Biochemist: The target is a helix-turn-helix domain protein from Planctomycetota, or possibly one domain of it: MTEKLNDYLMTAEAAEFLGVSQNTLRTWAKLGKVPVQVNPANGYRLFRRKDLQKFLDSVAKPVSRKAN

The starting design is a 91-residue minibinder: NNEDAETEAELDNLSNVPSPSQLTLKSLKRIMKKMKRYAKKKSPKVRKLIKKAMKELKKIYKAKKQGGSKKEADLALDRAQDLLVDVKLEQ

Backbone model:
Amino acid sequence: MTEKLNDYLMTAEAAEFLGVSQNTLRTWAKLGKVPVQVNPANGYRLFRRKDLQKFLDSVAKPVSRKAN
Amino acid sequence: NNEDAETEAELDNLSNVPSPSQLTLKSLKRIMKKMKRYAKKKSPKVRKLIKKAMKELKKIYKAKKQGGSKKEADLALDRAQDLLVDVKLEQ
């Protein structure tokens, strides 16, 4: 599998992608609800775009009210 | 009290700042002063977390004042914002 640099989003971009505040995203990451990559050498938090999309799909697919 | 609520609102705003370029020397000095006051009323554990966050903000302040690394300022902001979430969760 090939991962490119734009496959990762920093916290601000990831929060925007999800439509939530950075504070909310950091909270979800600390609670284990959204996977986060943390480089222990420099502390950068990176979110894989695929993980964010998977999360979006899981919360955006409720039992349908049939408004689609 | 009202001062604590205002400080908490400013910390929430700080938690959502996308980059150090949106912070000024004046705003950093102001928020660090409010954080110091706010921390005095907190448990030792919460106070330690706030102190760590202030230390990271001080790195941003120094970088802006003295022409420091953009990369180090970005990291300091990320660390500060993460610590502020820890403050909320510990309370």
């Amino acid at each position: 599998m090939t991962e490119k640099l734009n496959d990762y989003l920093m916290t601000a971009e990831a929060a925007e992608f999800l439509g939530v505040s950075q504070n909310t995203l950091r909270t979800w990451a600390k609670l284990g609800k959204v996977p986060v990559q943390v480089n222990p050498a420099n502390g950068y938090r990176l979110f894989r775009r695929k993980d964010l999309q998977k999360f979006l799909d899981s919360v955006a697919k409720p039992v349908s009210r049939k408004a689609n | 009290n009202n001062e604590d609520a205002e400080t908490e609102a400013e910390l929430d705003n700080l938690s959502n700042v996308p980059s150090p370029s949106q912070l000024t020397l004046k705003s950093l000095k102001r928020i660090m002063k409010k954080m110091k006051r706010y921390a005095k009323k907190k448990s030792p554990k919460v106070r330690k977390l706030i102190k760590k966050a202030m230390k990271e903000l001080k790195k941003i302040y120094k970088a802006k004042k003295q022409g420091g690394s953009k990369k180090e300022a970005d990291l300091a902001l990320d660390r500060a914002q993460d610590l502020l979430v820890d403050v909320k969760l510990e309370q």

Where do they meet?

Structural biologist: All the structures here are computed, so every effect on binding is a prediction, not a measurement. Binder helix 4 lies across the target's helical residues R26, T27 and K30 and its strand residues Y44 and R45. The binder's D78, D82 and D86 form salt bridges with this basic patch, its Q81 hydrogen-bonds to target R26, and its L75, V85 and L89 provide packing. From binder helix 1, S15 and N16 reach the target's Q22 and N23.

Biochemist: Does Q81->H make this a better binder?

Structural biologist: No, it is predicted to be worse. The glutamine in helix 4 both hydrogen-bonds to target R26 and rests against it. A shorter, stiffer histidine may be unable to do the same, but the mutant has no reliable placement on the target to confirm that.

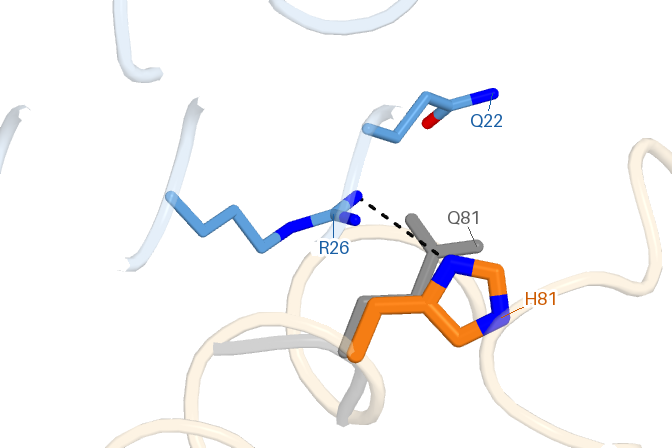
Binder Q81->H near target Q22 and R26, with the old side chain gray, the new one orange and the target's residues blue. These views use one predicted model apiece and draw its polar contacts as dashes; the text follows the consensus of the predictions, so the two can differ.

Biochemist: Is L75->P an upgrade or a downgrade?

Structural biologist: Neither; it is modelled as a sideways move. Proline leans on target Y44, as leucine does. Binder D78 gains a hydrogen bond to the backbone of target R45, without any net benefit, so leucine stays.

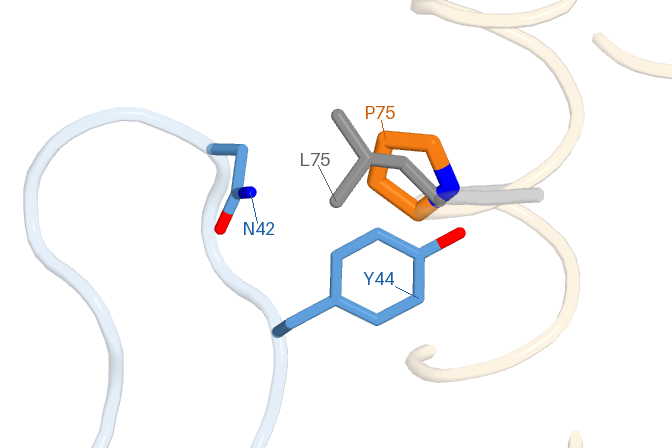
Binder L75->P beside target N42 and Y44.

Biochemist: Would D12->S + S15->A + V85->P leave it binding any differently?

Structural biologist: Yes, more weakly, by prediction. In the starting design, binder D12 grazes target N23, binder S15 sits against it, and binder V85 nestles among target R26, T27 and K30. The mutant's position is uncertain. Proline could distort helix 4 at the heart of the interface, but its effect cannot be separated from the other two.

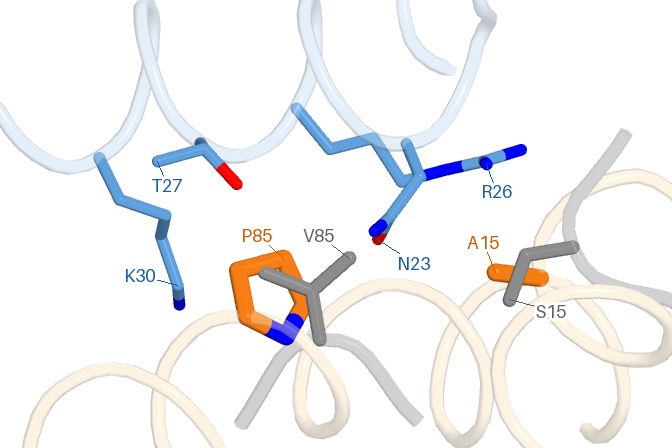
Binder V85->P and S15->A with target N23, R26, T27 and K30.

Biochemist: Should V17->S + Q81->Y + L89->Y go into affinity maturation?

Structural biologist: No; it is expected to undermine binding. The binder's loop residue V17 only brushes target Q22, while its Q81 and L89 engage target R26 and K30, respectively. Two bulky tyrosines might crowd that face, though no dependable complex emerges to show it.

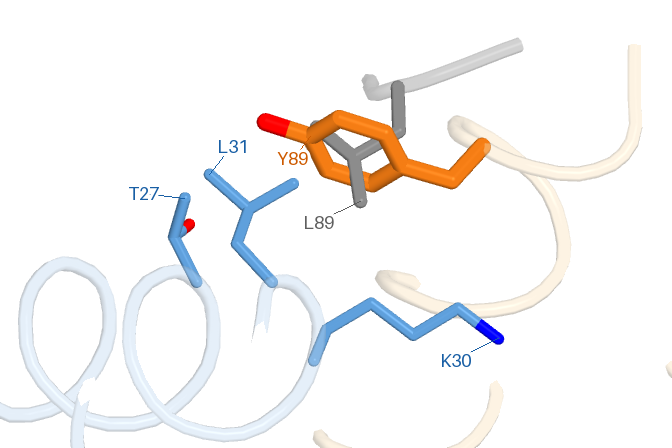
Binder L89->Y with target T27, K30 and L31.

Biochemist: Does V17->Q + L75->M improve the binder?

Structural biologist: No, predicted binding is about the same. Binder Q17 makes a backbone hydrogen bond to target Q22, and methionine takes over leucine's packing against target Y44, as a flexible hydrophobic residue often can. Binder D78 loses its salt bridge to target R45. The starting sequence remains the best design so far.

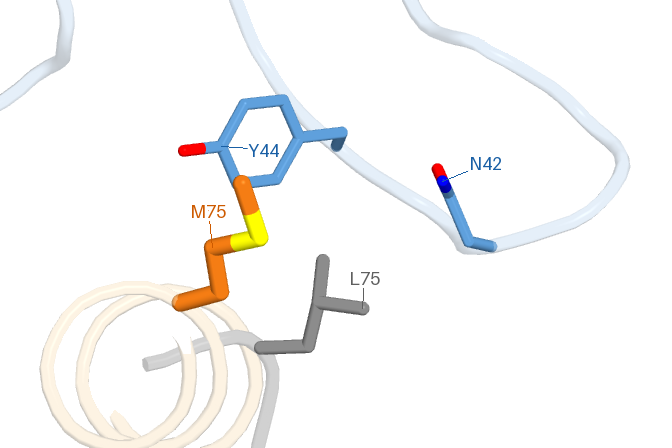
Binder L75->M beside target N42 and Y44.

Biochemist: Is S15->T + K88->Q a step up or down?

Structural biologist: A large step up in predicted binding, making this the best design so far. Previously, binder S15 rests against target N23 and binder K88 hardly reaches it. Now T15 and Q88 both hydrogen-bond to it, from helices 1 and 4. Binder D12 does too, and binder D82 adds a salt bridge to target R26. An asparagine amide both donates and accepts hydrogen bonds, which plausibly suits these neutral polar partners, but the credit belongs to the pair.

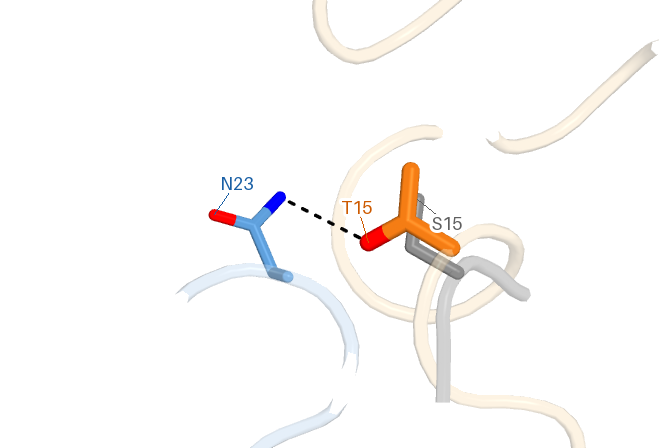
Binder S15->T next to target N23.

Biochemist: Would adding L75->Y + R79->H + Q88->E change how it binds?

Structural biologist: Yes, it is computed to bind far more weakly. Tyrosine keeps leucine's contacts with target G43 and Y44, and also touches target N42 and hydrogen-bonds to its backbone. Binder position 79 skims target R45 either way. Binder E88 still hydrogen-bonds to target N23, while binder D12 stops doing so and binder D78 gains a bond to target T11. Extra bulk or negative charge could be responsible; the contacts don't settle it.

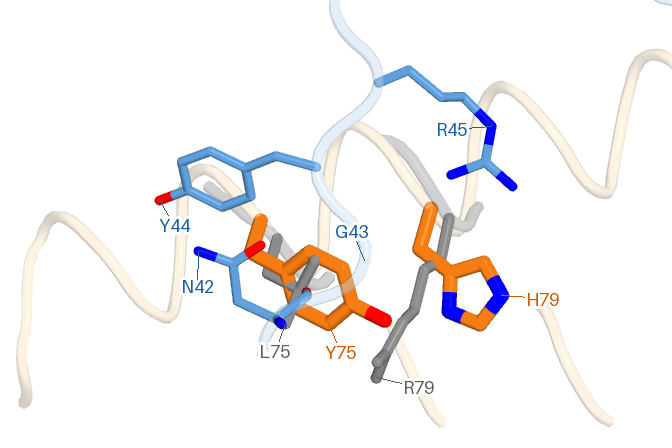
Binder L75->Y and R79->H with target N42, G43, Y44 and R45.

Biochemist: Should D12->K be carried forward?

Structural biologist: Yes; it boosts predicted binding and joins T15 and Q88 in the best design so far. This helix 1 position trades a hydrogen bond with target N23 for packing against it. Perhaps lysine's long chain suits an amide that already has other polar partners, though the trade alone doesn't explain the gain.

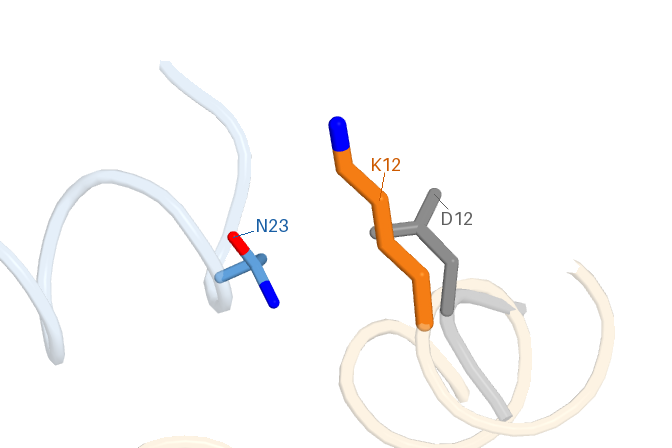
Binder D12->K next to target N23.

Biochemist: Does Q66->N make it a better binder?

Structural biologist: No, it is essentially no different in the prediction. Neither amide at this helix 3 position keeps a lasting contact with the target, so shortening it probably matters little. Glutamine stays.

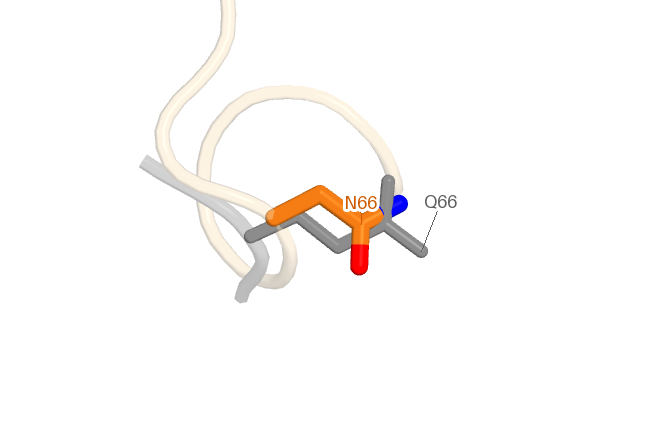
Binder Q66->N, with no target residue close enough to be drawn.

Biochemist: Is T15->E an upgrade or a downgrade?

Structural biologist: A large predicted downgrade. Glutamate still hydrogen-bonds to target N23, but binder D82 loses its salt bridge to target R26. A longer, charged side chain on helix 1 may keep the local bond at the expense of the fit elsewhere.

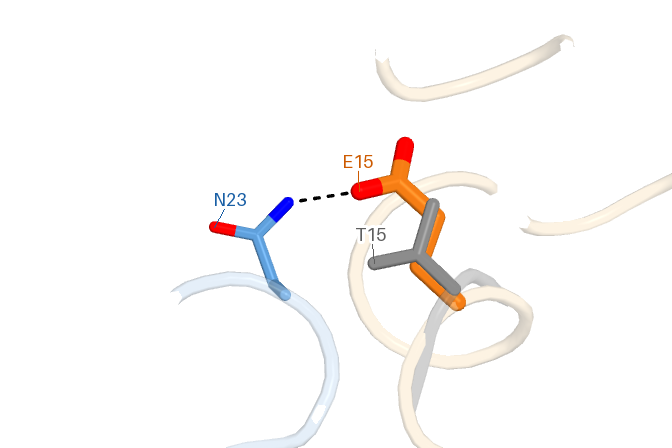
Binder T15->E next to target N23.

Biochemist: Would N16->L + K59->Q + Q81->M bind differently from the best design so far?

Structural biologist: Yes, it is expected to bind far more weakly. Binder N16 hydrogen-bonds to the backbone of target Q22 and N23, and binder Q81 to target R26, whereas K59 in binder helix 3 has no stable contact. Leucine and methionine lack the amides for those bonds. That is a plausible cause, but the substitutions come together and the mutant's binding arrangement is unresolved.

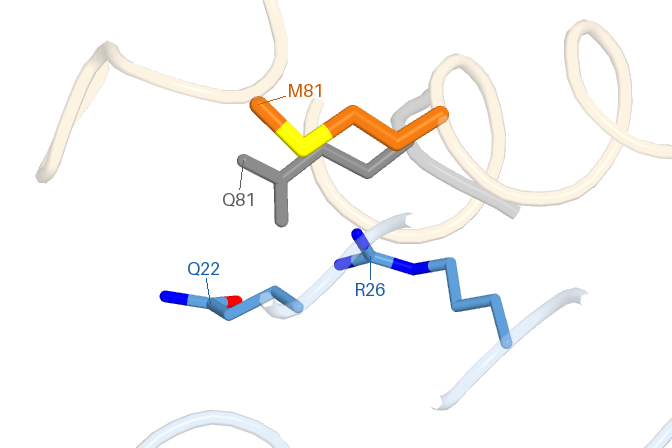
Binder Q81->M near target Q22 and R26.

Biochemist: Does M32->L + I60->V + D74->Y belong in the design?

Structural biologist: Yes; modelled binding improves, and all three enter the best design so far. In helix 4, aspartate touches only target Y44, while tyrosine spans target M10 and Y44, good company for an aromatic ring. Binder K71 also settles against Y44, although binder V17 loses a backbone hydrogen bond to target Q22 and binder L75 loses contact with target N42. Binder positions 32 and 60, in helices 2 and 3, make no sustained target contact but could act through the fold, so tyrosine cannot take sole credit.

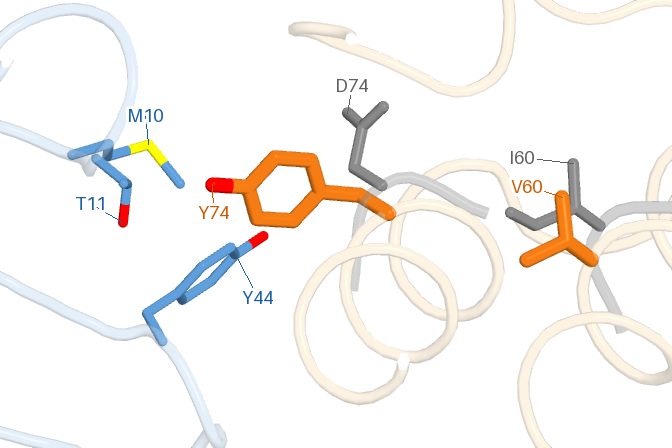
Binder D74->Y and I60->V with target M10, T11 and Y44.

Biochemist: Does L75->Y on its own make a better binder?

Structural biologist: No, a far worse one, by prediction. Leucine lies against target G43 and Y44; tyrosine keeps Y44 but exchanges G43 for packing and a hydrogen bond with target N42. Binder V17 regains its bond to target Q22, yet binder K71 and D78 stop packing against target Y44 and R45, respectively. Since proline and methionine are tolerated here in the starting design, the large ring may be displacing its neighbours.

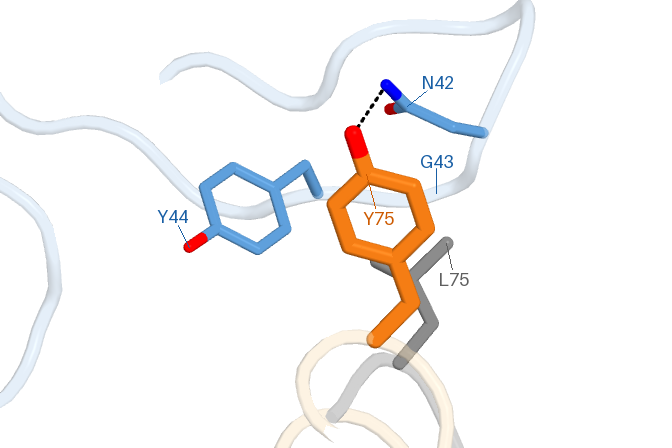
Binder L75->Y with target N42, G43 and Y44.

Biochemist: Is Q88->M a gain or a loss?

Structural biologist: A large loss in computed binding. Glutamine hydrogen-bonds to target N23, which methionine scarcely touches. Binder D78 also loses its packing against target R45, while binder V17 recovers its backbone bond to target Q22. The two side chains are similar in size, which suggests that the amide is what matters.

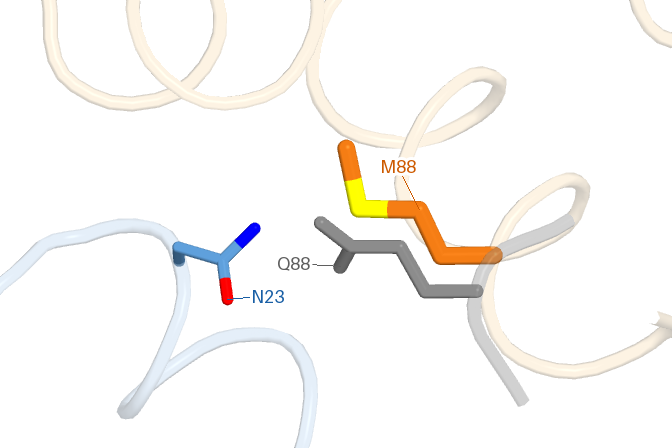
Binder Q88->M next to target N23.

Biochemist: Would V17->S + L89->Y alter binding?

Structural biologist: Yes, it is predicted to be much weaker. Binder S17 makes a backbone hydrogen bond to target Q22, but tyrosine rests on target L31 instead of leucine's partner, K30. Binder T15 goes from hydrogen-bonding target N23 to merely touching it, and binder L75 and D78 lose their packing against target G43 and R45, respectively. Such scattered losses suggest that the interface shifts, though either substitution could cause it.

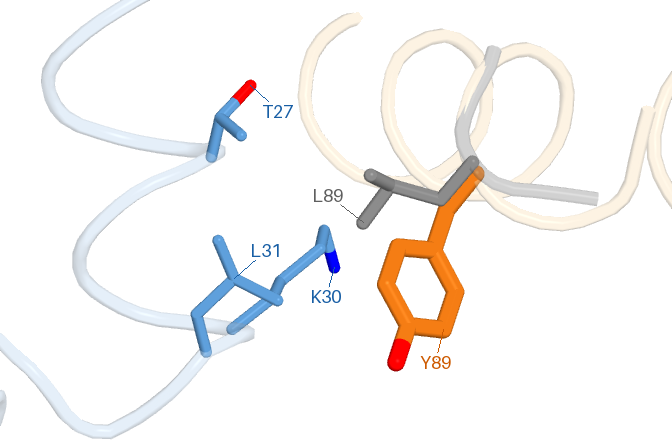
Binder L89->Y with target T27, K30 and L31.

Biochemist: Should D78->S go into affinity maturation?

Structural biologist: No; it sharply undermines predicted binding. The aspartate in helix 4 forms salt bridges with both target R26 and R45, whereas serine offers only a hydrogen bond to R26. Binder K71 and L75 also lose contact with target Y44 and G43, respectively. A new backbone hydrogen bond from binder D82 to target K30 apparently cannot make up for a missing negative charge between the arginines.

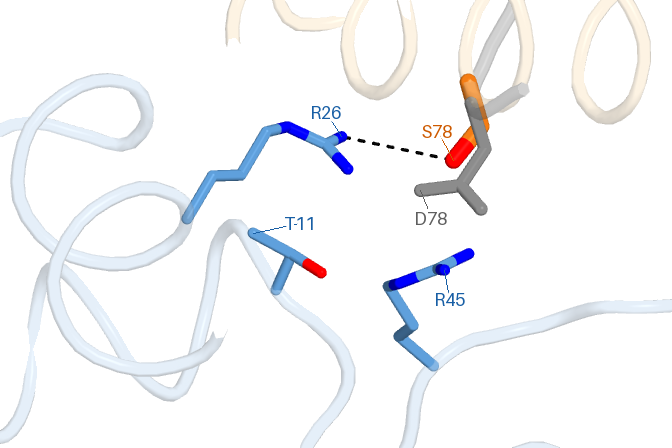
Binder D78->S with target T11, R26 and R45.

Biochemist: Does V85->D + D86->Q improve the binder?

Structural biologist: No, it is predicted to be far worse. Binder V85 fits against target R26, T27 and K30, and binder D86 pairs with K30's charge. The mutant cannot be placed with any certainty, but it may suffer from losing either valine's nonpolar surface or that salt bridge. Even in a basic patch, the carbon chains of arginine and lysine can favor a hydrophobic neighbour.

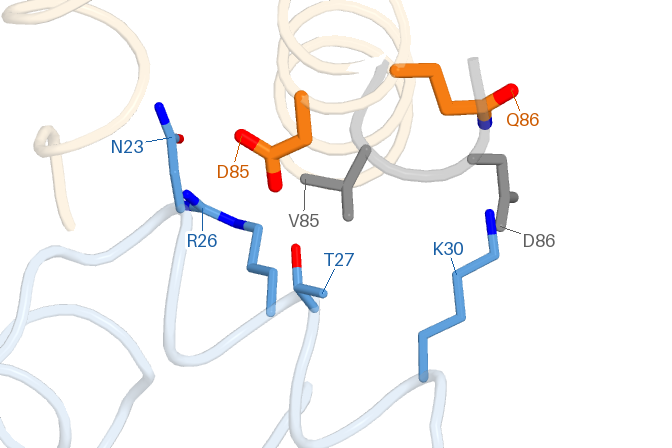
Binder V85->D and D86->Q with target N23, R26, T27 and K30.

Biochemist: Which design is best overall?

Structural biologist: The one carrying D12->K + S15->T + M32->L + I60->V + D74->Y + K88->Q. Its interface is confidently modelled, and it is predicted to bind far better than the start. Its sequence is: NNEDAETEAELKNLTNVPSPSQLTLKSLKRILKKMKRYAKKKSPKVRKLIKKAMKELKKVYKAKKQGGSKKEAYLALDRAQDLLVDVQLEQ

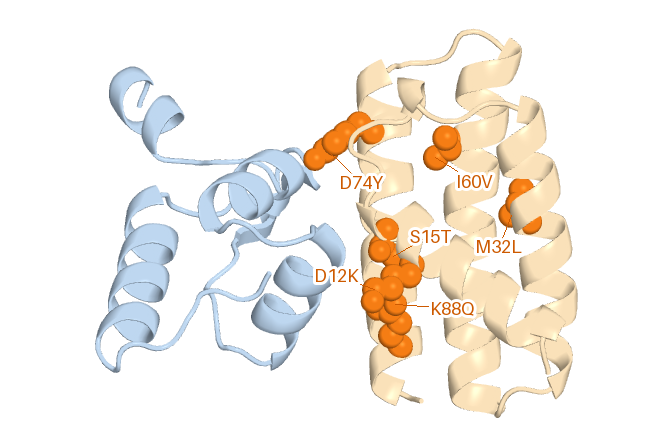
The whole final complex, with the target pale blue, the binder pale orange and side chains that differ from the start as orange spheres.

Biochemist: So what does this target want from a binder?

Structural biologist: The predictions favor an acidic helix face, with binder D78, D82 and D86 meeting the target's R26, K30 and R45; the evidence is most direct for D78. Alongside these, the best design retains a glutamine at 81 and aliphatic packing from V85 and L89.

Around target Q22 and N23, they favor neutral hydrogen-bonding side chains, namely binder T15, N16 and Q88, with lysine preferred to aspartate at 12. Near target M10 and Y44, they favor a moderately sized nonpolar residue at binder position 75, accompanied by K71 and probably an aromatic at 74, though that ring is only assessed with other substitutions.

On the binder, they argue against glutamate at 15, tyrosine at 75, serine at 78, histidine at 81 and methionine at 88. Leucine at 16, proline or aspartate at 85 and tyrosine at 89 are suspect too, but appear only in combinations. Throughout, an added hydrogen bond is no guarantee of better predicted binding when the surrounding packing or salt bridges give way.